# Reading a Helical Groove: A Minibinder Against Meiotic Nuclear Division Protein 1

A long helical surface lined with tryptophan, phenylalanine and isoleucine poses a double problem. Its greasy center rewards close-fitting hydrophobic side chains, while the lysines, arginine and aspartates around it call for polar or charged partners. A binder must satisfy both without burying a charge in the wrong place.

The target is the meiotic nuclear division protein 1 homolog from Cyclorrhapha, and the binder is a minibinder of 76 residues. Every structure and every outcome here is computed from modeled complexes, not measured, and whether any of these designs really binds is unknown.

Target sequence: MSKRKSLSAEEKQIKLLELFHETNDVYQLKDLERIAPKEKGVVMQSVKGILQELVNNGLVQCEKISGSFYYWSFPSETLKKLQRELQEVEAKTCQLQKSIDAVQSKVQQTNNALDDHQTIETLTKEIQDLQEEKETLTKQEAKYRNDINYEEIKQKDHDAKKLLEAANRWTDNIYMIKTWCKRKFDKEERELNKAFGIPDDLDYVDTT

Starting binder sequence: MSKKEKERKKMEEFVAKWKKYAEENPDKPFPPDFFDDLDIDDEDVAMEQFKEFIEFLYEKKLDDLKKYGIKYFKIN

Predicted complex (target, then binder):
Amino acid sequence: MSKRKSLSAEEKQIKLLELFHETNDVYQLKDLERIAPKEKGVVMQSVKGILQELVNNGLVQCEKISGSFYYWSFPSETLKKLQRELQEVEAKTCQLQKSIDAVQSKVQQTNNALDDHQTIETLTKEIQDLQEEKETLTKQEAKYRNDINYEEIKQKDHDAKKLLEAANRWTDNIYMIKTWCKRKFDKEERELNKAFGIPDDLDYVDTT
Amino acid sequence: MSKKEKERKKMEEFVAKWKKYAEENPDKPFPPDFFDDLDIDDEDVAMEQFKEFIEFLYEKKLDDLKKYGIKYFKIN
Repeated sequence: MSKRKSLSAEEKQIKLLELFHETNDVYQLKDLERIAPKEKGVVMQSVKGILQELVNNGLVQCEKISGSFYYWSFPSETLKKLQRELQEVEAKTCQLQKSIDAVQSKVQQTNNALDDHQTIETLTKEIQDLQEEKETLTKQEAKYRNDINYEEIKQKDHDAKKLLEAANRWTDNIYMIKTWCKRKFDKEERELNKAFGIPDDLDYVDTT
Repeated sequence: MSKKEKERKKMEEFVAKWKKYAEENPDKPFPPDFFDDLDIDDEDVAMEQFKEFIEFLYEKKLDDLKKYGIKYFKIN
């Protein structure tokens, strides 16, 4: 269930998150305050608050580098959040349909047994109320499916995983060359890193 | 040509060949026989050429990470 207002905080979060996933860029707060009003309709004064909510929810990552804060987002966390929300609405819809079926069965049985007009009228009203609630949830389910660009987010997640694997393969290739040089010329790893200009802590990127 | 100049030319050809392979096959490891054709004894030549090659490979890693979302981004 959601309560409608003009542009809710949740709607602003979705719009700002779209900006990260469309560009796949790293931003500072000043950048987002300049860009988000024009591109996504999120007013400048709400950007900081919405950004902090996205960081708190784990949908946007934040890192302090040389005294400045930088922000970015991985599509897989957005997909995971949206999939969970869709599953919750689907489960409620399924449960309501079972309740409707059960009450409809009771009405049929009562009609066969006859006589209690008040009981039939009460059950009929309950069916009507449950059908109205189901219709509301069905509209919410359709909104999530339509507002979630599911295929695009899924494709972005797949592409991001392929890029991550490629990045780790470049690290493999660097290590292969370093290992050969170490063996061939009897060099220490630190000497090779200095000679090649590589950070001492060159490492694989974790998938998350 | 001196021996050092011959080995530098061999290394330059080796690096050029494998840069092309890497660009054409970004998601594949170097093959197991990668070093089989490399017959280089001059340390200075090898280190010079491998420095340039590793810089190329490292830039490719940074480019891919930048597209992914720059977890390892450095700001100067």

In the starting model, the binder's second helix supplies most of the interface. Its F50, I54 and L57 meet the target's I174, I177, W180 and F196, while its K61 reaches the target's W170, T171 and D203. The loop before that helix adds F34, F35 and L38, near the target's M176 and W180. Each mutant below is compared with the parent sequence, the best design so far.

## 1. K60V

K60, on helix 2 of the binder, lies against the target's W170. The substitution swaps a long, charged side chain for a short, greasy one.

The mutant is inferior by the score, so the parent sequence stays. V60 still meets W170, and the binder's F30 now reaches W170 too, while L57 loses the target's N173. The loss may reflect lysine's greater length and its charge, which valine lacks.

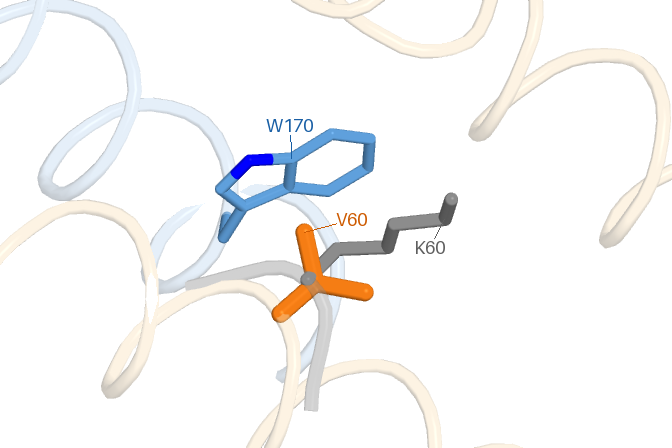
Close-up of K60V beside the target's W170, with the old side chain in gray, the new one in orange and the target in blue. Here and below, any dashes link polar atoms that lie close in one sampled model; only those that persist from model to model count as bonds in the text.

## 2. A22V

A22 sits on the binder's first helix, also against the target's W170. Valine keeps the position hydrophobic but adds bulk.

Predicted binding is weaker, and the parent sequence is kept. V22 touches the same tryptophan, so the contact list does not explain the drop. One inference is that the space here suits a very small side chain.

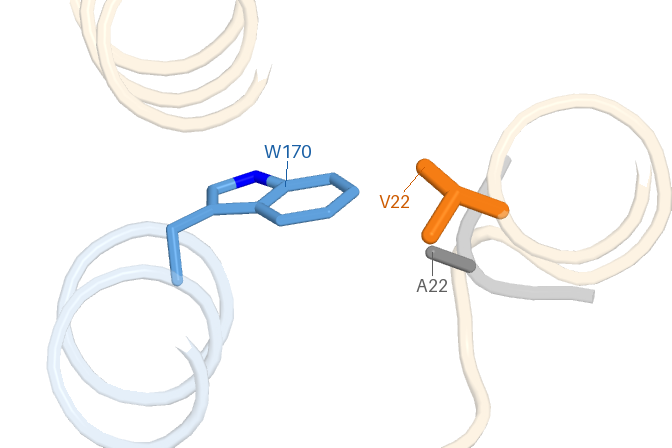
Close-up of A22V beside the target's W170.

## 3. A22P/K51A/K61S

Three substitutions arrive together. A22 touches the target's W170, and K51, on helix 2, lies along the target's F196. K61, further down that helix, rests on the target's A167 and W170, and its side chain hydrogen bonds to T171 and to the backbone of D203.

Predicted affinity falls, and the parent sequence is unchanged. P22 loses its contact and A51 keeps F196, while S61 retains only W170. The binder's L57 and Y58 also lose the target's I174. Serine is probably too short to replace lysine's reach, but the trio cannot say which change costs most.

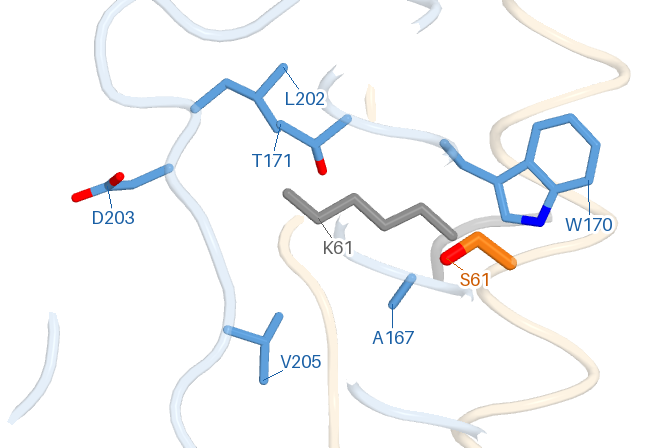
Close-up of K61S with the target's A167, W170, T171, L202, D203 and V205.

## 4. M47K/I54P/G69K

M47 and I54 both belong to helix 2. M47 meets the target's L192 and F196; I54 sits among I174, I177, F196 and I198. G69, in the loop after the helix, only grazes the target's N24, V26 and F74.

Computed binding goes down sharply, and the parent sequence stands. The model no longer places these side chains reliably, so there are no new contacts to interpret. Proline tends to break a helix, and M47K sets a charge in greasy surroundings; either could contribute, though the three are not separated.

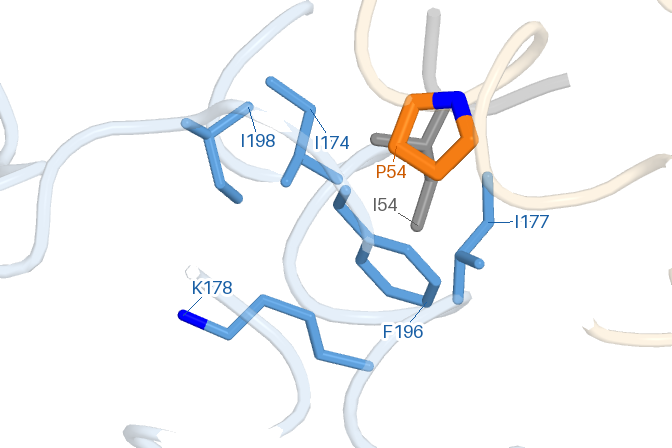
Close-up of I54P with the target's I174, I177, K178, F196 and I198.

## 5. L38N/E43Q/A46G

L38, in the loop before helix 2, touches the target's W180. E43, on helix 2, contacts the target's F185 and K187 and forms a salt bridge with K187. Nearby A46 also meets F185.

Predicted affinity hardly moves, and the parent sequence is retained. N38 and G46 keep only faint contact, and Q43, being neutral, loses the salt bridge but still touches both target residues. Elsewhere the binder gains: F34 reaches the target's I177, I40 reaches W180, and the backbone of F30 hydrogen bonds to N173. These gains may offset the losses.

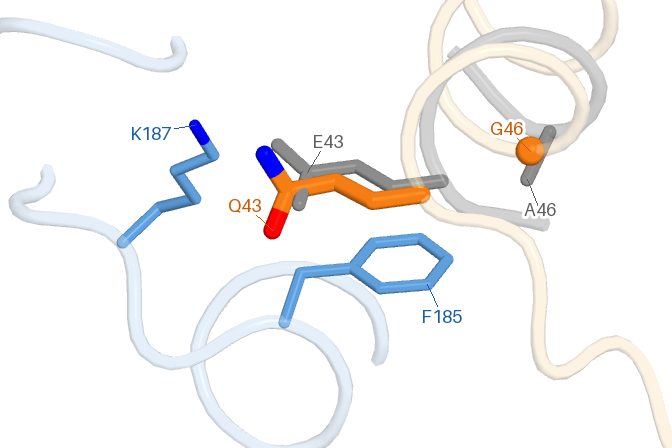
Close-up of E43Q and A46G with the target's F185 and K187.

## 6. L62E

L62 is on helix 2 but has no lasting contact with the target. The substitution replaces a greasy side chain with a negatively charged one.

The mutant is superior by the score and becomes the new parent sequence. E62 makes no lasting contact either, so the interface does not account for the gain. A plausible inference is that a charged side chain suits a position facing water better than leucine does.

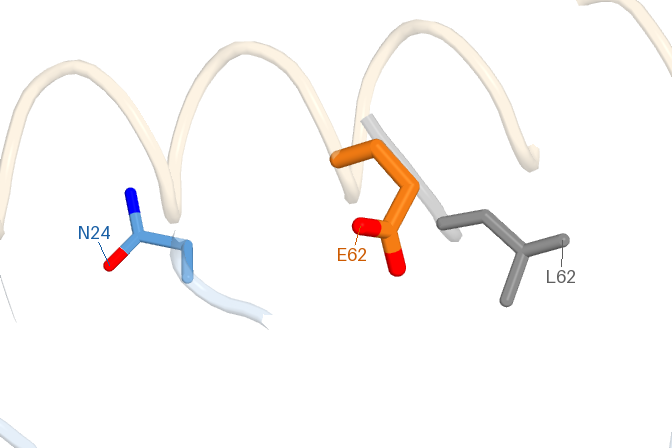
Close-up of L62E near the target's N24.

## 7. A22M/K51R/K61S

The parent sequence now carries E62. A22 again starts on the target's W170 and K51 on F196. K61 touches the target's A167, W170 and L202, with side-chain hydrogen bonds to T171 and the backbone of D203.

The combination is expected to hurt, and it is not carried forward. The pose shifts: M22 loses W170, R51 keeps F196, and S61 again holds only W170. The binder's D27 gains a salt bridge with the target's R169, yet D64 loses its hydrogen bond to W170. As before, serine's short side chain may be part of the cost, but the changes are not separated.

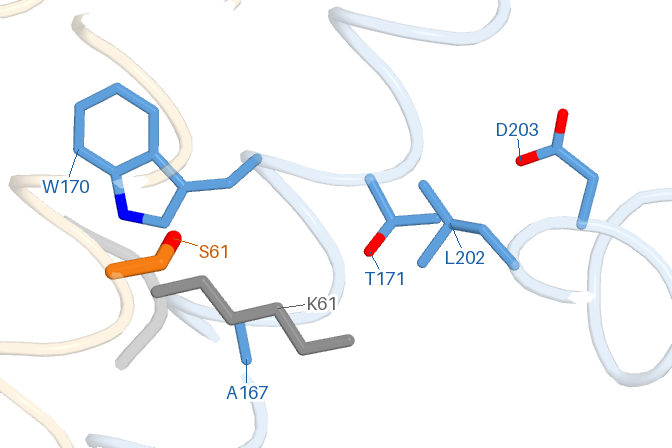
Close-up of K61S with the target's A167, W170, T171, L202 and D203.

## 8. P29N/F53L/F73Y

P29, in the loop before helix 2, brushes the target's R169. F53, on helix 2, rests on the target's I177. F73, near the end of the chain, lightly touches the target's H21.

Predicted binding is stronger, and all three substitutions enter the parent sequence. N29 now sits firmly against R169 and hydrogen bonds to the target's D172. L53 keeps I177, while Y73 lies loosely near E63. Asparagine can offer a side-chain hydrogen bond that proline cannot, which may help, but the gain belongs to the trio.

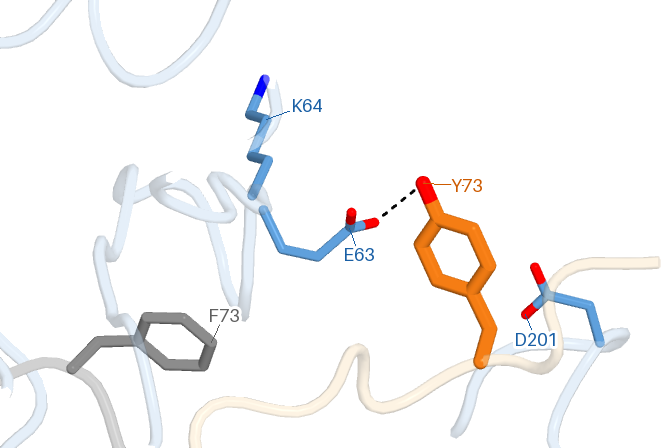
Close-up of F73Y with the target's E63, K64 and D201, the old binder laid onto the new pose.

## 9. Y58H/E62W/Y68W

All three positions are on helix 2. Y58 meets the target's I174, I198, P199 and L202; E62 skims I65 and S66; Y68 rests on A160, L163 and L164.

Computed binding drops by a large margin, leaving the parent sequence in place. H58 retains only P199, W62 gains the target's Y70, and W68 loses L163. Histidine is smaller and more polar than tyrosine, which may suit this greasy patch poorly. The new tryptophan contact evidently does not rescue the group.

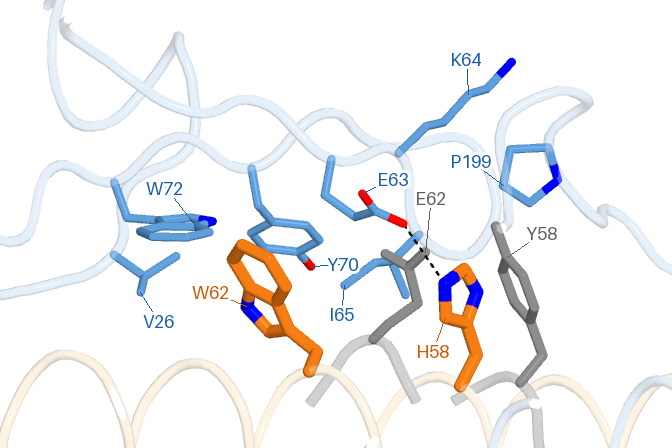
Close-up of Y58H and E62W with the target's V26, E63, K64, I65, Y70, W72 and P199.

## 10. I75L

I75 is the next-to-last residue of the binder and has no lasting contact with the target. Leucine is a close relative, equal in size and similar in character.

Predicted affinity stays level, and the parent sequence is kept. L75 also lacks a lasting contact, as one might expect from so mild a change away from the interface.

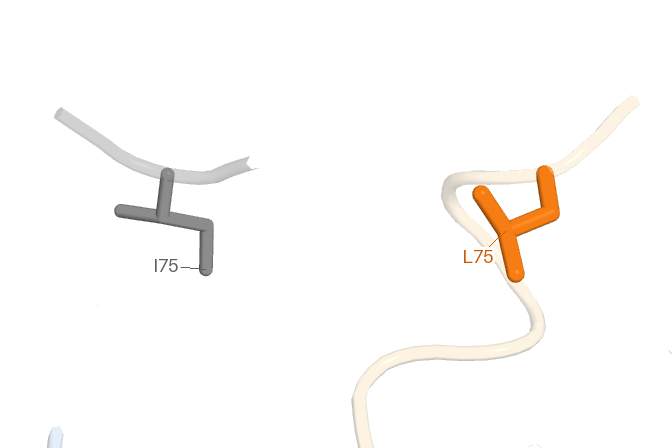
Close-up of I75L, the old binder laid onto the new pose, with no target residue near enough to be drawn.

## 11. F30L/F50P/G69N

F30, in the loop before helix 2, touches the target's N173 and M176, and its backbone hydrogen bonds to N173. F50, on helix 2, meets I177, W180, C181 and F196. G69 grazes the target's V26 and F74.

The mutant is far inferior by the score, and the parent sequence survives. The pose shifts. L30 keeps its two neighbors but loses the backbone hydrogen bond, P50 retains only F196, and N69 makes no lasting contact. Proline removes an aromatic ring and tends to disrupt a helix, so F50P is a reasonable suspect, though not an isolated one.

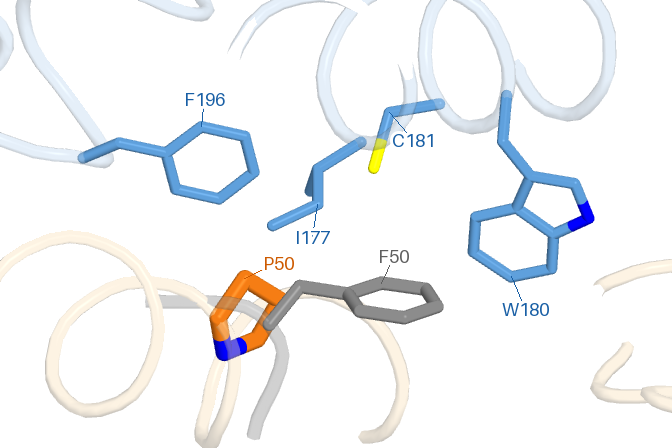
Close-up of F50P with the target's I177, W180, C181 and F196.

## 12. D42F/F50M/Y68L

D42, in the loop leading into helix 2, lightly touches the target's F185. F50 meets I177, W180, C181 and F196, and Y68 lies on A160, L163 and L164.

Predicted binding is weaker, and the parent sequence remains. The pose shifts, F42 loses its light contact, and the binder's I54 loses the target's I174. M50 and L68 keep every listed partner, so contacts alone explain little. Both give up an aromatic ring, which may matter beside aromatic target residues such as W180.

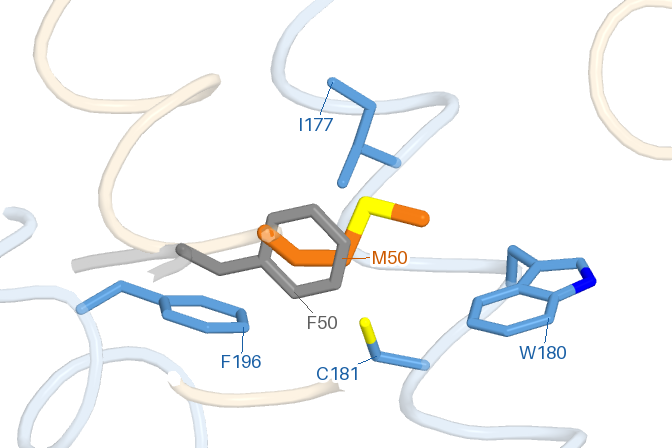
Close-up of F50M with the target's I177, W180, C181 and F196.

## 13. N29L/E55D/Y58L

N29 touches the target's R169 and hydrogen bonds to D172. E55, on helix 2, skims the target's F196, and Y58 meets I174, I198, P199 and L202.

Computed binding is essentially unchanged, and the parent sequence is not replaced. The pose shifts: L29 touches R169 and D172 without the hydrogen bond, D55 still skims F196, and L58 holds I174 and P199. Leucine keeps position 58 hydrophobic, which may soften the loss of tyrosine. The result also cautions against treating the N29 hydrogen bond as essential.

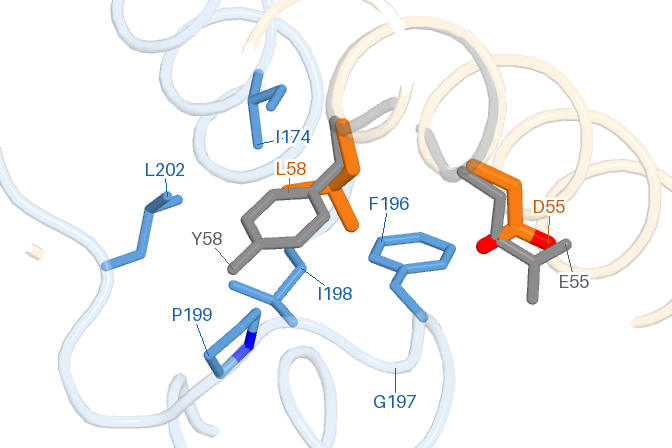
Close-up of Y58L and E55D with the target's I174, F196, G197, I198, P199 and L202.

## 14. F35H/F50M/L53F

F35, in the loop, meets the target's M176, I177 and W180. F50 covers I177, W180, C181 and F196, and L53 rests on I177.

The trio is expected to hurt, so the parent sequence holds. H35 keeps only W180, while M50 and F53 retain their partners and the binder's A46 gains W180. Histidine is more polar than phenylalanine and may fit the greasy pocket less well, but the three effects remain tangled.

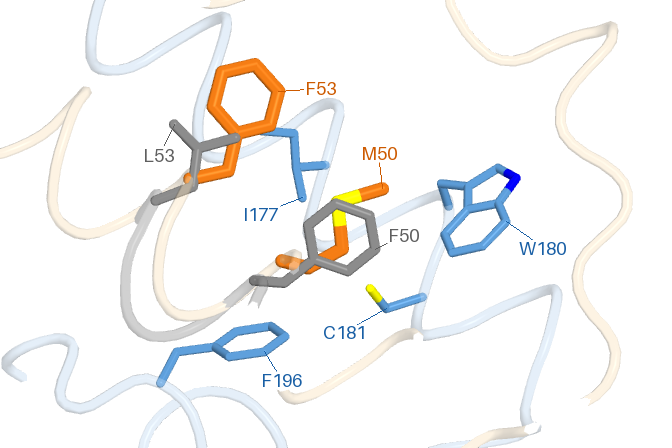
Close-up of F50M and L53F with the target's I177, W180, C181 and F196.

## 15. K51A

K51 lies along the target's F196 from helix 2. Here its substitution is tested alone.

Predicted affinity is about the same, and the parent sequence stays. A51 still touches F196, so the lysine's length and charge seem dispensable here. That makes K51A a less likely culprit in its earlier combination.

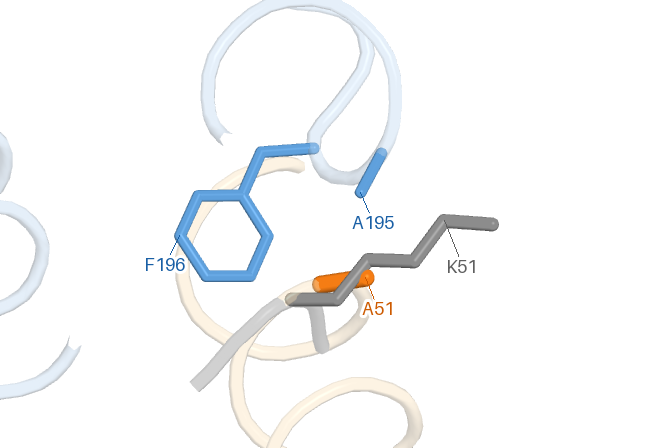
Close-up of K51A with the target's A195 and F196.

## 16. Y72A

Y72, in the binder's tail, has no lasting contact with the target. Alanine removes nearly all of its side chain.

Computed binding shows no real change, and the parent sequence is kept. A72 comes lightly near the target's W72, F74 and P75. Losing a ring that was not engaged would be expected to cost little.

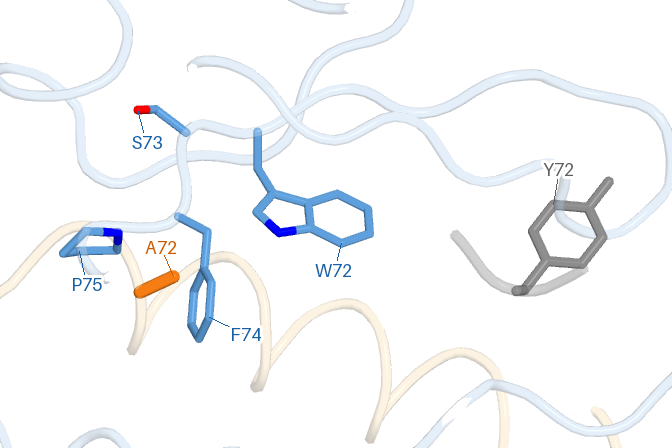
Close-up of Y72A with the target's W72, S73, F74 and P75, the old binder laid onto the new pose.

## 17. Y72F

The same tail residue, Y72, now becomes phenylalanine, which keeps the ring but drops the hydroxyl.

The score puts the mutant level with the parent sequence, which is retained. F72 settles against the target's V26 and F74, yet these extra contacts bring no predicted gain; the contacts do not say why.

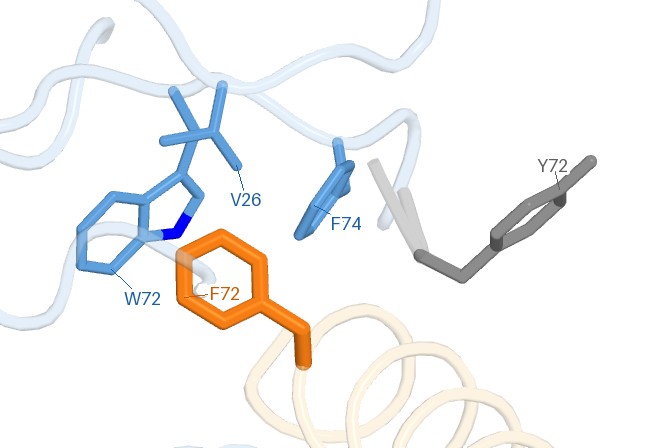
Close-up of Y72F with the target's V26, W72 and F74, the old binder laid onto the new pose.

## The best design

The best design combines L62E with P29N, F53L and F73Y, and its predicted binding is far stronger than the starting design's.

Final binder sequence: MSKKEKERKKMEEFVAKWKKYAEENPDKNFPPDFFDDLDIDDEDVAMEQFKELIEFLYEKKEDDLKKYGIKYYKIN

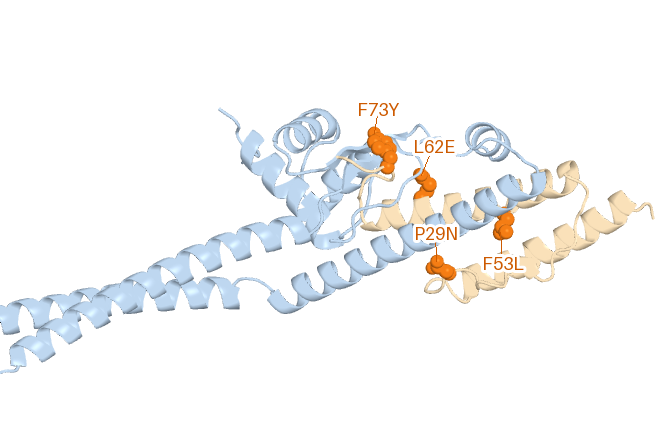
The whole final complex, with the target in pale blue, the binder in pale orange and the side chains that differ from the start as orange spheres.

## What this target wants from a binder

The predictions favor a hydrophobic face on helix 2. M47, F50, L53, I54 and L57 cover the target's I174, I177, W180 and F196, with F35 adding an aromatic side chain from the loop. F50 looks best left as phenylalanine: both mutants with methionine there score worse and the one with proline far worse, though always alongside other changes. Position 58 seems to want a sizable hydrophobic or aromatic side chain.

Around the target's W170, the predictions favor a small A22 and a lysine at 60, each supported by a single substitution. K61 should probably stay long and able to hydrogen bond, since both combinations containing K61S lose ground. N29 arrives with a gain, but its hydrogen bond to D172 is not shown to be necessary. Nor is the salt bridge from E43 to K187.

Away from the main contacts, glutamate is favored over leucine at 62, while 51, 72 and 75 tolerate the changes tried alone. What to avoid is proline within helix 2, charge or strong polarity facing the greasy center, and the assumption that one more contact always means stronger predicted binding.